The target was a GCN5-related N-acetyltransferase from Acetivibrio. Its binding site combined aromatic and aliphatic side chains on a set of strands with neighboring helices and lysine-rich loops.

Target sequence: MYPLNIDGEELYLRDLKINDLPNLLKWYNNIDDFSLATGVYKPITLKEILERYFKCQSSSKDFFAGIYIRKSGEMIGVLKGWLDCEKDLSAWINSIIIDPGFQRKGYGSKTVNLFIRHVKECCNVKRVYLSVAEENFKGMSFWKQQSFREVKKISKDRDSVSKCKSIVIMCREI

The starting design, a 63-residue minibinder: EEFKILDDDDDDDEDDEVVRFILRRRLEYGGPELRRRLRADRELTRREIDDIIFDFLENFYLV

Predicted starting complex, target first:
């Protein structure tokens, strides 16, 4: 796993540990709040979370970090993705989750700023990408406010009556 | 070490950069069948590439 241990003024990031997985399970199973950001539309088991965790552990380019309040030490979310510091000089944010009780306090934007500063300064990353479901209007608005712009839209083949319509890929040059 | 589908860029250089990044990552993630298809004697259509990317992002997005 790519180490993502970053200190900020109000928040810090630390690599996810096995003991943190019950919190992750709680957030992933909060389908009403997070399904558009995680793609989890059915209950997920701790075994399935553990399998995802170990897959990330086996990759030198994948990061999976907890987000913590510095003053209290409380874990309020997770940041997941991958990066390449050698060839592509690019990062991909797969998921950012902030616990609903900590939302709308600027923690999402502060996390993104910590991450971007770190990969720009320490990893020579020049571009950060992410993908957002088209119908995730809150996510689209948030990422635009973080200076991300749409660079590609991908639609699935039209054969399903209830399928996710499109995925929007967004980019920020740093 | 570039793959053949990325050597035949047509029109959109920005799209091709992100497509290369995703596909390179998809190959590193695994899938010997995908590796064979990308190195095979047949070029993938834009639609086939988009389907591969959509499925990858949907599954990777689920983590």
């Amino acid at each position: 796993m790519y180490p993502l241990n970053i200190d900020g003024e109000e928040l810090y990031l630390r690599d996810l540990k096995i003991n943190d997985l019950p919190n992750l399970l709680k957030w992933y199973n909060n389908i009403d709040d997070f399904s558009l950001a995680t793609g989890v539309y059915k209950p997920i088991t701790l075994k399935e979370i553990l399998e995802r965790y170990f897959k990330c552990q086996s990759s030198s380019k994948d990061f999976f970090a907890g987000i913590y309040i510095r003053k209290s030490g409380e874990m309020i979310g997770v940041l997941k993705g991958w990066l390449d510091c050698e060839k592509d000089l690019s990062a991909w944010i797969n998921s950012i989750i902030i616990d609903p009780g900590f939302q709308r306090k600027g923690y999402g934007s502060k996390t993104v700023n910590l991450f971007i500063r770190h990969v720009k300064e320490c990893c020579n990353v020049k571009r950060v990408y992410l993908s957002v479901a088209e119908e995730n209007f809150k996510g689209m608005s948030f990422w635009k406010q973080q200076s991300f712009r749409e660079v590609k839209k991908i639609s699935k083949d039209r054969d399903s009556v209830s399928k996710c319509k499109s995925i929007v890929i967004m980019c920020r040059e740093i | 070490e570039e793959f053949k589908i990325l050597d035949d860029d047509d029109d959109d250089d920005e799209d091709d950069e992100v497509v290369r990044f995703i596909l390179r990552r998809r190959l590193e993630y695994g899938g010997p069948e995908l590796r064979r298809r990308l190195r095979a004697d047949r070029e993938l259509t834009r639609r086939e590439i988009d389907d591969i990317i959509f499925d990858f992002l949907e599954n990777f997005y689920l983590v």

The binder's first helix lay across target Trp82, Trp92 and Tyr129, and its third helix met target Ile154, Ile167 and Ile169. All structures and binding effects described here were computed, not measured. Each mutant was made from, and compared with, the template, meaning the best design up to that point.

## Mutant 1

Asp55→Tyr decreased predicted affinity. Binder Asp55 had formed a salt bridge with target Lys156, whereas the uncharged tyrosine found no lasting partner. The binder also shifted, with its Val18 leaving target Trp92 and Tyr129, which suggested that the charge pair helped hold it in place.

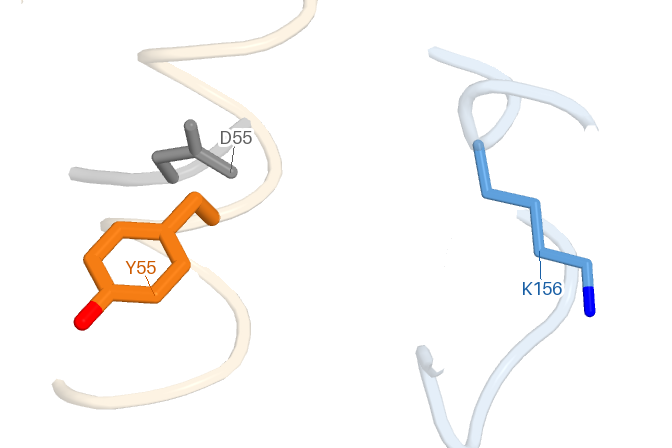
Asp55→Tyr beside target Lys156, with the old side chain in gray, the new one in orange and target residues in blue. These views use one predicted model apiece and draw its polar contacts as dashes; the discussion ignores those that don't recur across predictions.

## Mutant 2

Asp15→Arg, Arg25→Ser and Phe54→Tyr together lowered predicted affinity. Binder position 15 lost its contact with target Lys152, plausibly through like-charge repulsion. Serine gave up the arginine's salt bridge to target Asp62 and its contact with Trp82, although binder Arg26 took over both. Tyr54 kept the phenylalanine's contacts, so the other two substitutions were likelier causes.

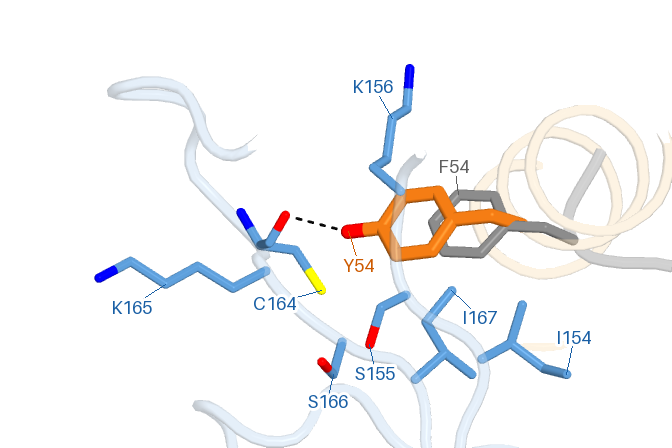
Phe54→Tyr among target Ile154, Ser155, Lys156 and Ile167.

## Mutant 3

Arg47→His left predicted affinity essentially unchanged, and the template was kept. The salt bridge to target Asp157 disappeared, while binder Glu58 gained contacts with target Lys163 and Cys164. The bridge was apparently dispensable, or its loss was offset.

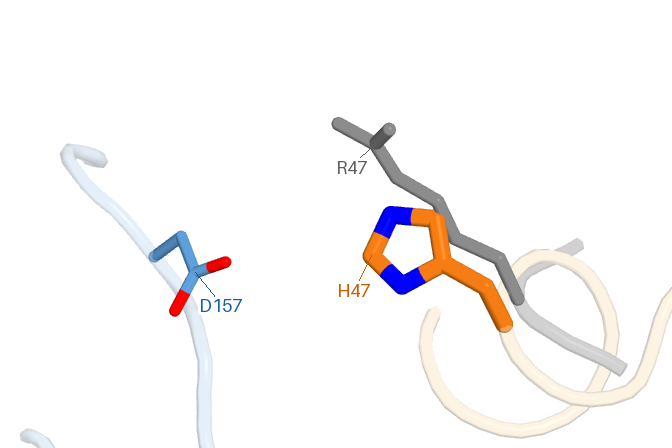
Arg47→His near target Asp157.

## Mutant 4

With Tyr29→Gln, predicted affinity increased, and this mutant became the template. The tyrosine had rested against target Lys55, while glutamine only grazed Lys55 and Asp62. An unfavorable approach between binder Asp51 and target Asp157 vanished, but another arose between binder Glu14 and target Glu173. The contacts did not clearly explain the gain.

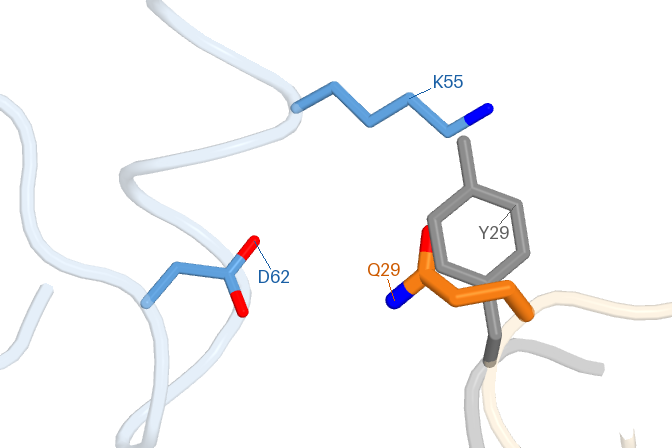
Tyr29→Gln with target Lys55 and Asp62.

## Mutant 5

Phe21→Tyr with Leu57→Asn decreased predicted affinity sharply, and the complex could not be modelled reliably. Binder Phe21 had nestled among target Trp82, Trp92 and Tyr129, and binder Leu57 against target Trp92, Ile167 and Ile169. Both substitutions brought polar groups to largely hydrophobic surfaces, where burying them may have been costly.

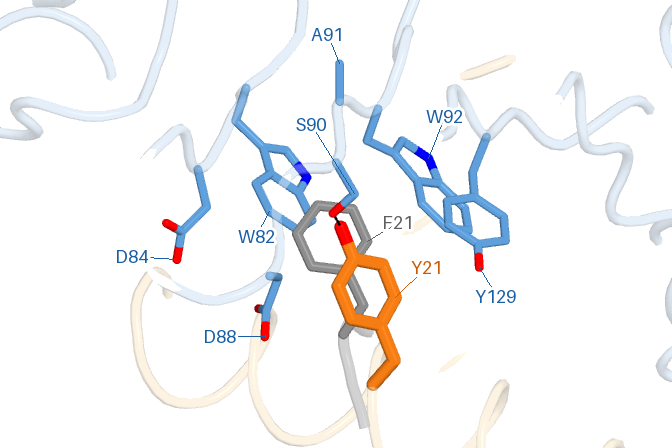
Phe21→Tyr among target Trp82, Trp92 and Tyr129.

## Mutant 6

Predicted affinity fell with Phe21→His and Phe54→Trp. The smaller, more polar histidine retained target Asp88 and Tyr129 but lost Trp82, Ser90, Ala91 and Trp92. Binder Trp54 preserved most of its predecessor's contacts, pointing to position 21 as the more probable source of the loss.

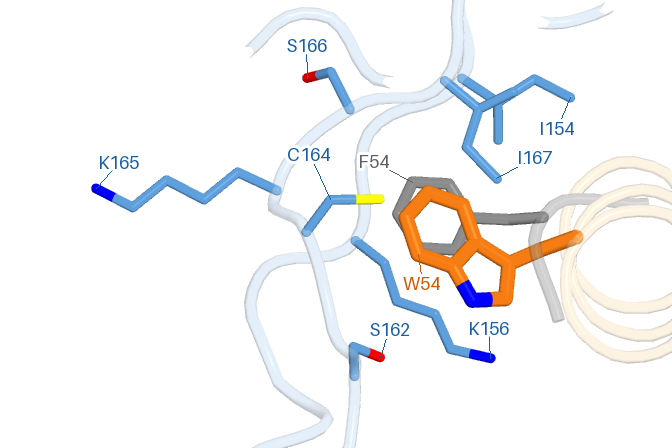
Phe54→Trp beside target Ile154, Lys156, Ser166 and Ile167.

## Mutant 7

Ile22→Tyr and Tyr61→Trp produced a large decrease in predicted affinity, leaving no trustworthy binding geometry. Binder Ile22 had contacted target Trp92, while binder Tyr61 had lain against target Asn94 and hydrogen-bonded through its backbone to Ser131. Either larger replacement might have crowded the interface.

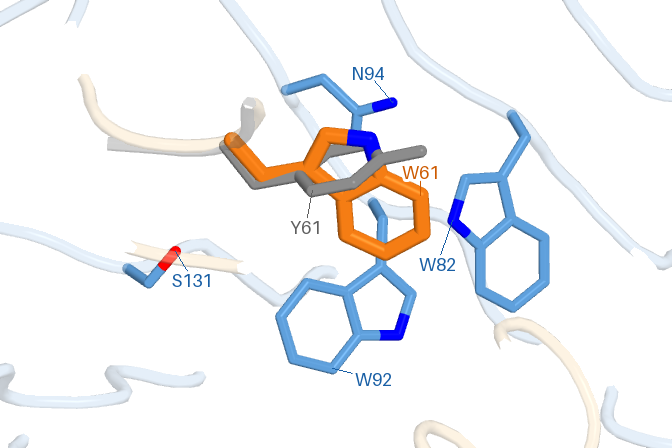
Tyr61→Trp near target Trp82, Trp92, Asn94 and Ser131.

## Mutant 8

Asp15→Glu and Val63→Ala raised predicted affinity, and both entered the template. Binder Glu15 maintained the salt bridge to target Lys152. At the binder's C-terminus, alanine still touched target Leu130 and Trp143 and kept the backbone hydrogen bond to Ser131. It lost target Ile93 and Asn136 but added a backbone hydrogen bond to Asn94. A smaller side chain may have let the tail settle against the strands, though neither substitution was tested alone.

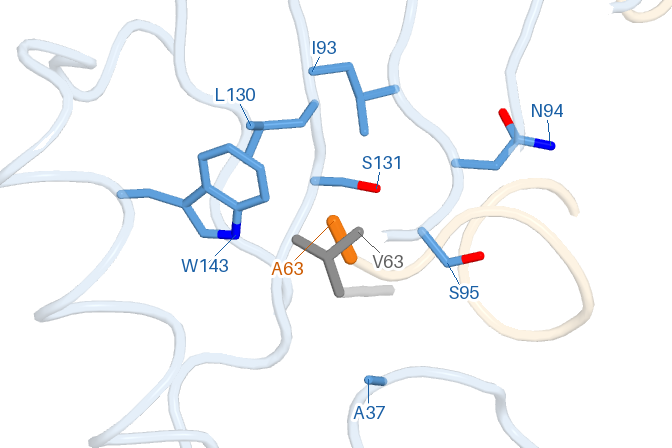
Val63→Ala with target Asn94, Leu130, Ser131 and Trp143.

## Mutant 9

Combining Glu14→Leu, Arg47→Gln and Ala63→Val reduced predicted affinity. Leucine traded a salt bridge with target Arg149 for packing against Arg127, Tyr129 and Cys171. Binder Gln47 hydrogen-bonded to the backbone of target Ser155, as arginine had in this template. Restoring valine added side-chain contacts but removed the backbone bond to target Asn94. Either lost polar interaction could have mattered.

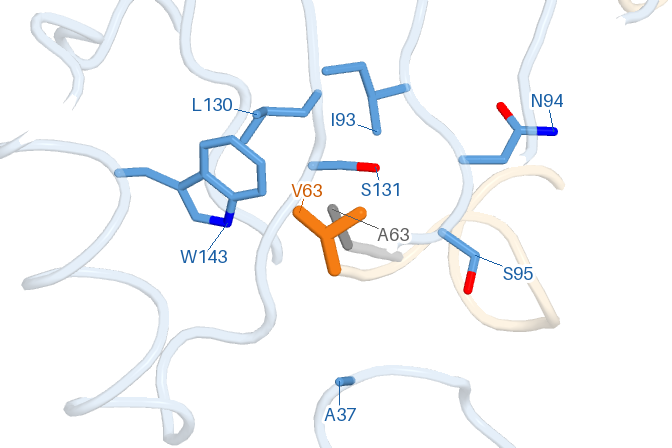
Ala63→Val with target Ile93, Asn94, Ser95 and Trp143.

## Mutant 10

After Ile22→Trp, Glu28→Asp and Asn59→Asp, predicted affinity dropped steeply and the binder's placement was uncertain. Tryptophan may have been too bulky beside target Trp92, and the shorter aspartate at binder position 28 may have strained the salt bridge to target Lys61. Binder Asn59 had only brushed target Thr38 and Lys163.

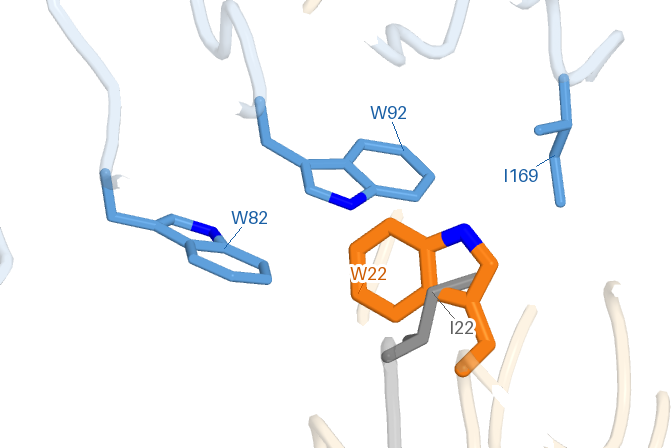
Ile22→Trp near target Trp82, Trp92 and Ile169.

## Mutant 11

Ile22→Leu alone decreased predicted affinity. Both isomers contacted target Trp92, and target Ser131 merely changed partners, from binder Leu62 to Leu57. The contacts gave no clear cause, but a preference for isoleucine's shape would fit all three replacements at this position.

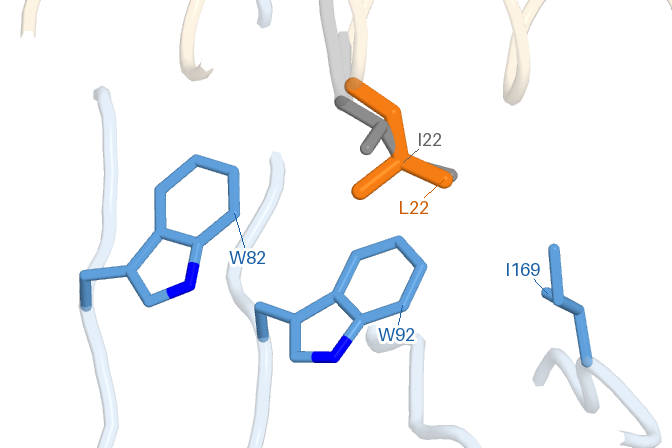
Ile22→Leu near target Trp82, Trp92 and Ile169.

## Mutant 12

Phe21→Asn, Arg25→Tyr and Asp50→Thr lowered predicted affinity greatly. Asparagine kept only target Asp88, abandoning the aromatic cluster. Binder Tyr25 still met target Trp82 but replaced the Asp62 salt bridge with a hydrogen bond. Binder Thr50 lost the bridge to target Lys152 and most contact with Ile154. Packing and charge pairing were thus disrupted together.

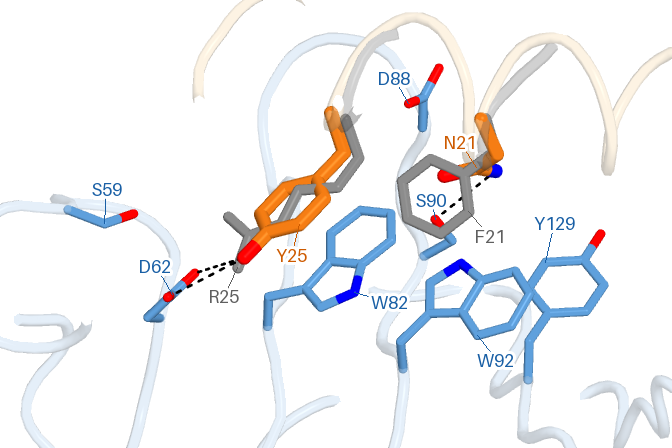
Phe21→Asn and Arg25→Tyr with target Asp62, Trp82, Asp88, Trp92 and Tyr129.

## Mutant 13

Phe60→Glu made no appreciable difference to predicted affinity and was not adopted. In this template the phenylalanine only skimmed target Asn94, to which the glutamate made a backbone hydrogen bond. The ring seemed to contribute little.

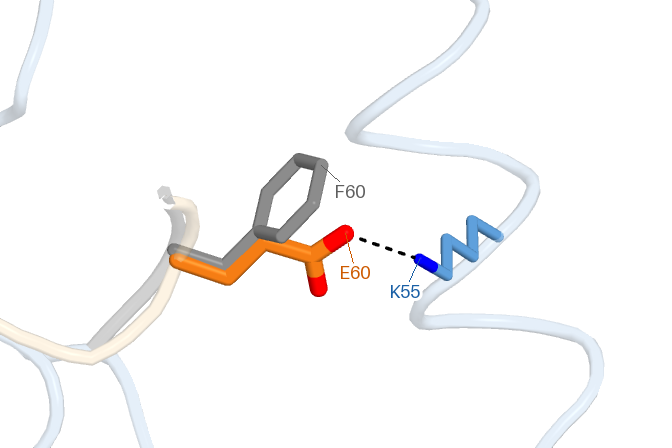
Phe60→Glu shown with target Lys55.

## Mutant 14

Glu2→Ala, Glu14→Val and Phe21→Gly caused a large fall in predicted affinity. Binder Glu2 had made only a glancing contact with target Lys87. Valine stayed against target Val151 but could not pair with Arg149. Glycine, which lacks a side chain and tends to destabilize helices, vacated the target's aromatic cluster and was probably the most disruptive.

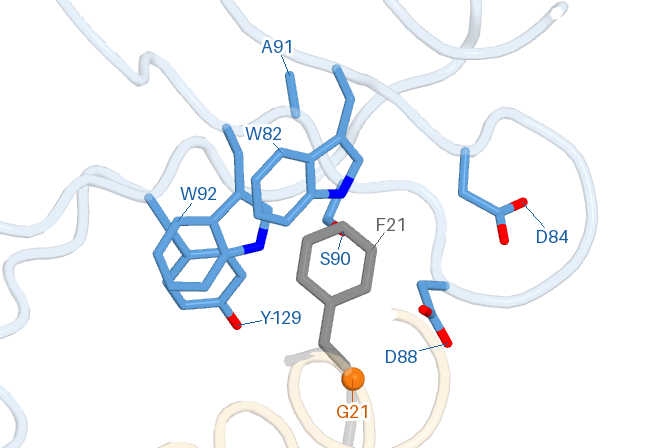
Phe21→Gly among target Trp82, Asp88, Trp92 and Tyr129.

## Mutant 15

With Glu15→Gln, Arg25→Gln and Glu58→Ala, predicted affinity decreased markedly. The glutamines lost salt bridges to target Lys152 and Asp62, respectively. Alanine could not reproduce the glutamate's hydrogen bonds to the backbone of target Lys163 and Cys164. The binder moved and its Glu14 parted from target Arg149, suggesting that these polar contacts jointly set its position.

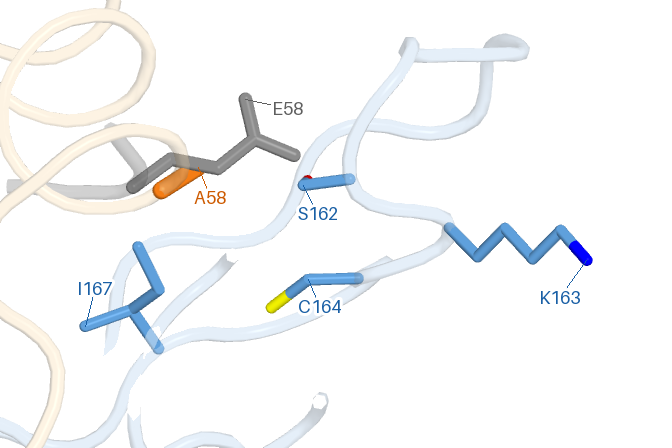
Glu58→Ala beside target Ser162, Lys163, Cys164 and Ile167.

## Mutant 16

Asn59→Arg, Phe60→Glu and Tyr61→Gly increased predicted affinity, and all three were carried forward. The new residues touched the target only lightly, and glycine gave up the tyrosine's packing against target Trp82 and Asn94. However, neighboring binder Leu62 gained contacts with target Leu36 and Ala133, plus a backbone hydrogen bond to Leu36. Glycine's flexibility may have allowed the tail to rearrange. Phe60→Glu had been neutral alone, but the three contributions could not be separated here.

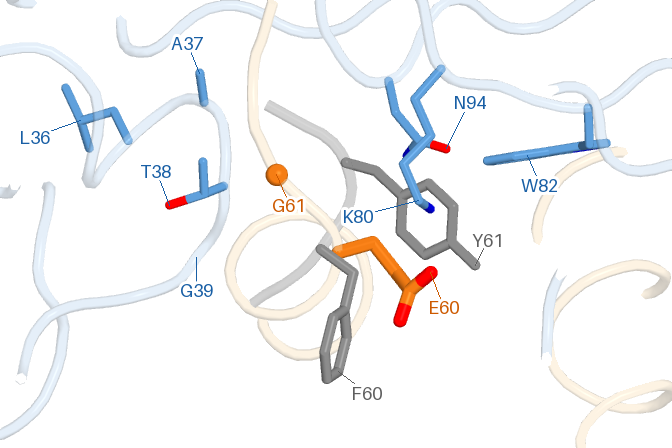
Tyr61→Gly and Phe60→Glu near target Leu36, Ala37, Thr38, Trp82 and Asn94.

## The resulting design

Mutant 16 was the best overall, with a confidently modelled interface and far higher predicted affinity than the starting design. It carried Asp15→Glu, Tyr29→Gln, Asn59→Arg, Phe60→Glu, Tyr61→Gly and Val63→Ala.

Final sequence: EEFKILDDDDDDDEEDEVVRFILRRRLEQGGPELRRRLRADRELTRREIDDIIFDFLEREGLA

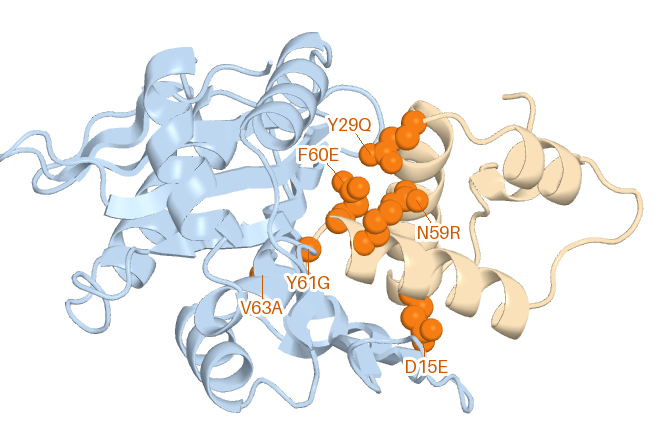
The final complex, with the target in pale blue, the binder in pale orange and side chains differing from the start as orange spheres.

## What the target wants

The predictions favored a hydrophobic center: binder Phe21 among target Trp82, Trp92 and Tyr129, binder Ile22 and Leu57 against target Trp92, and binder Phe54 along target Ile154 and Ile167. Every mutant that altered one of these lost predicted affinity, although only position 22 was changed alone.

Around that center, they favored complementary charges. Acidic binder residues 14, 15, 50, 55 and 28 paired with target Arg149, Lys152 (both 15 and 50), Lys156 and Lys61. Binder Arg25 met target Asp62, and binder Glu58 bonded to the backbone of target Lys163 and Cys164. Of these, Asp55 had the most direct support.

The models also preferred glutamine to tyrosine at binder position 29, and a tail with small residues flanking Leu62, whose backbone bonded to target Leu36, Asn94 and Ser131. Binder positions 47 and 60 tolerated the single changes tried. The predictions argued against polar or small residues in the hydrophobic center, extra bulk or altered branching at position 22, and removal of the charges that appeared to position the helices.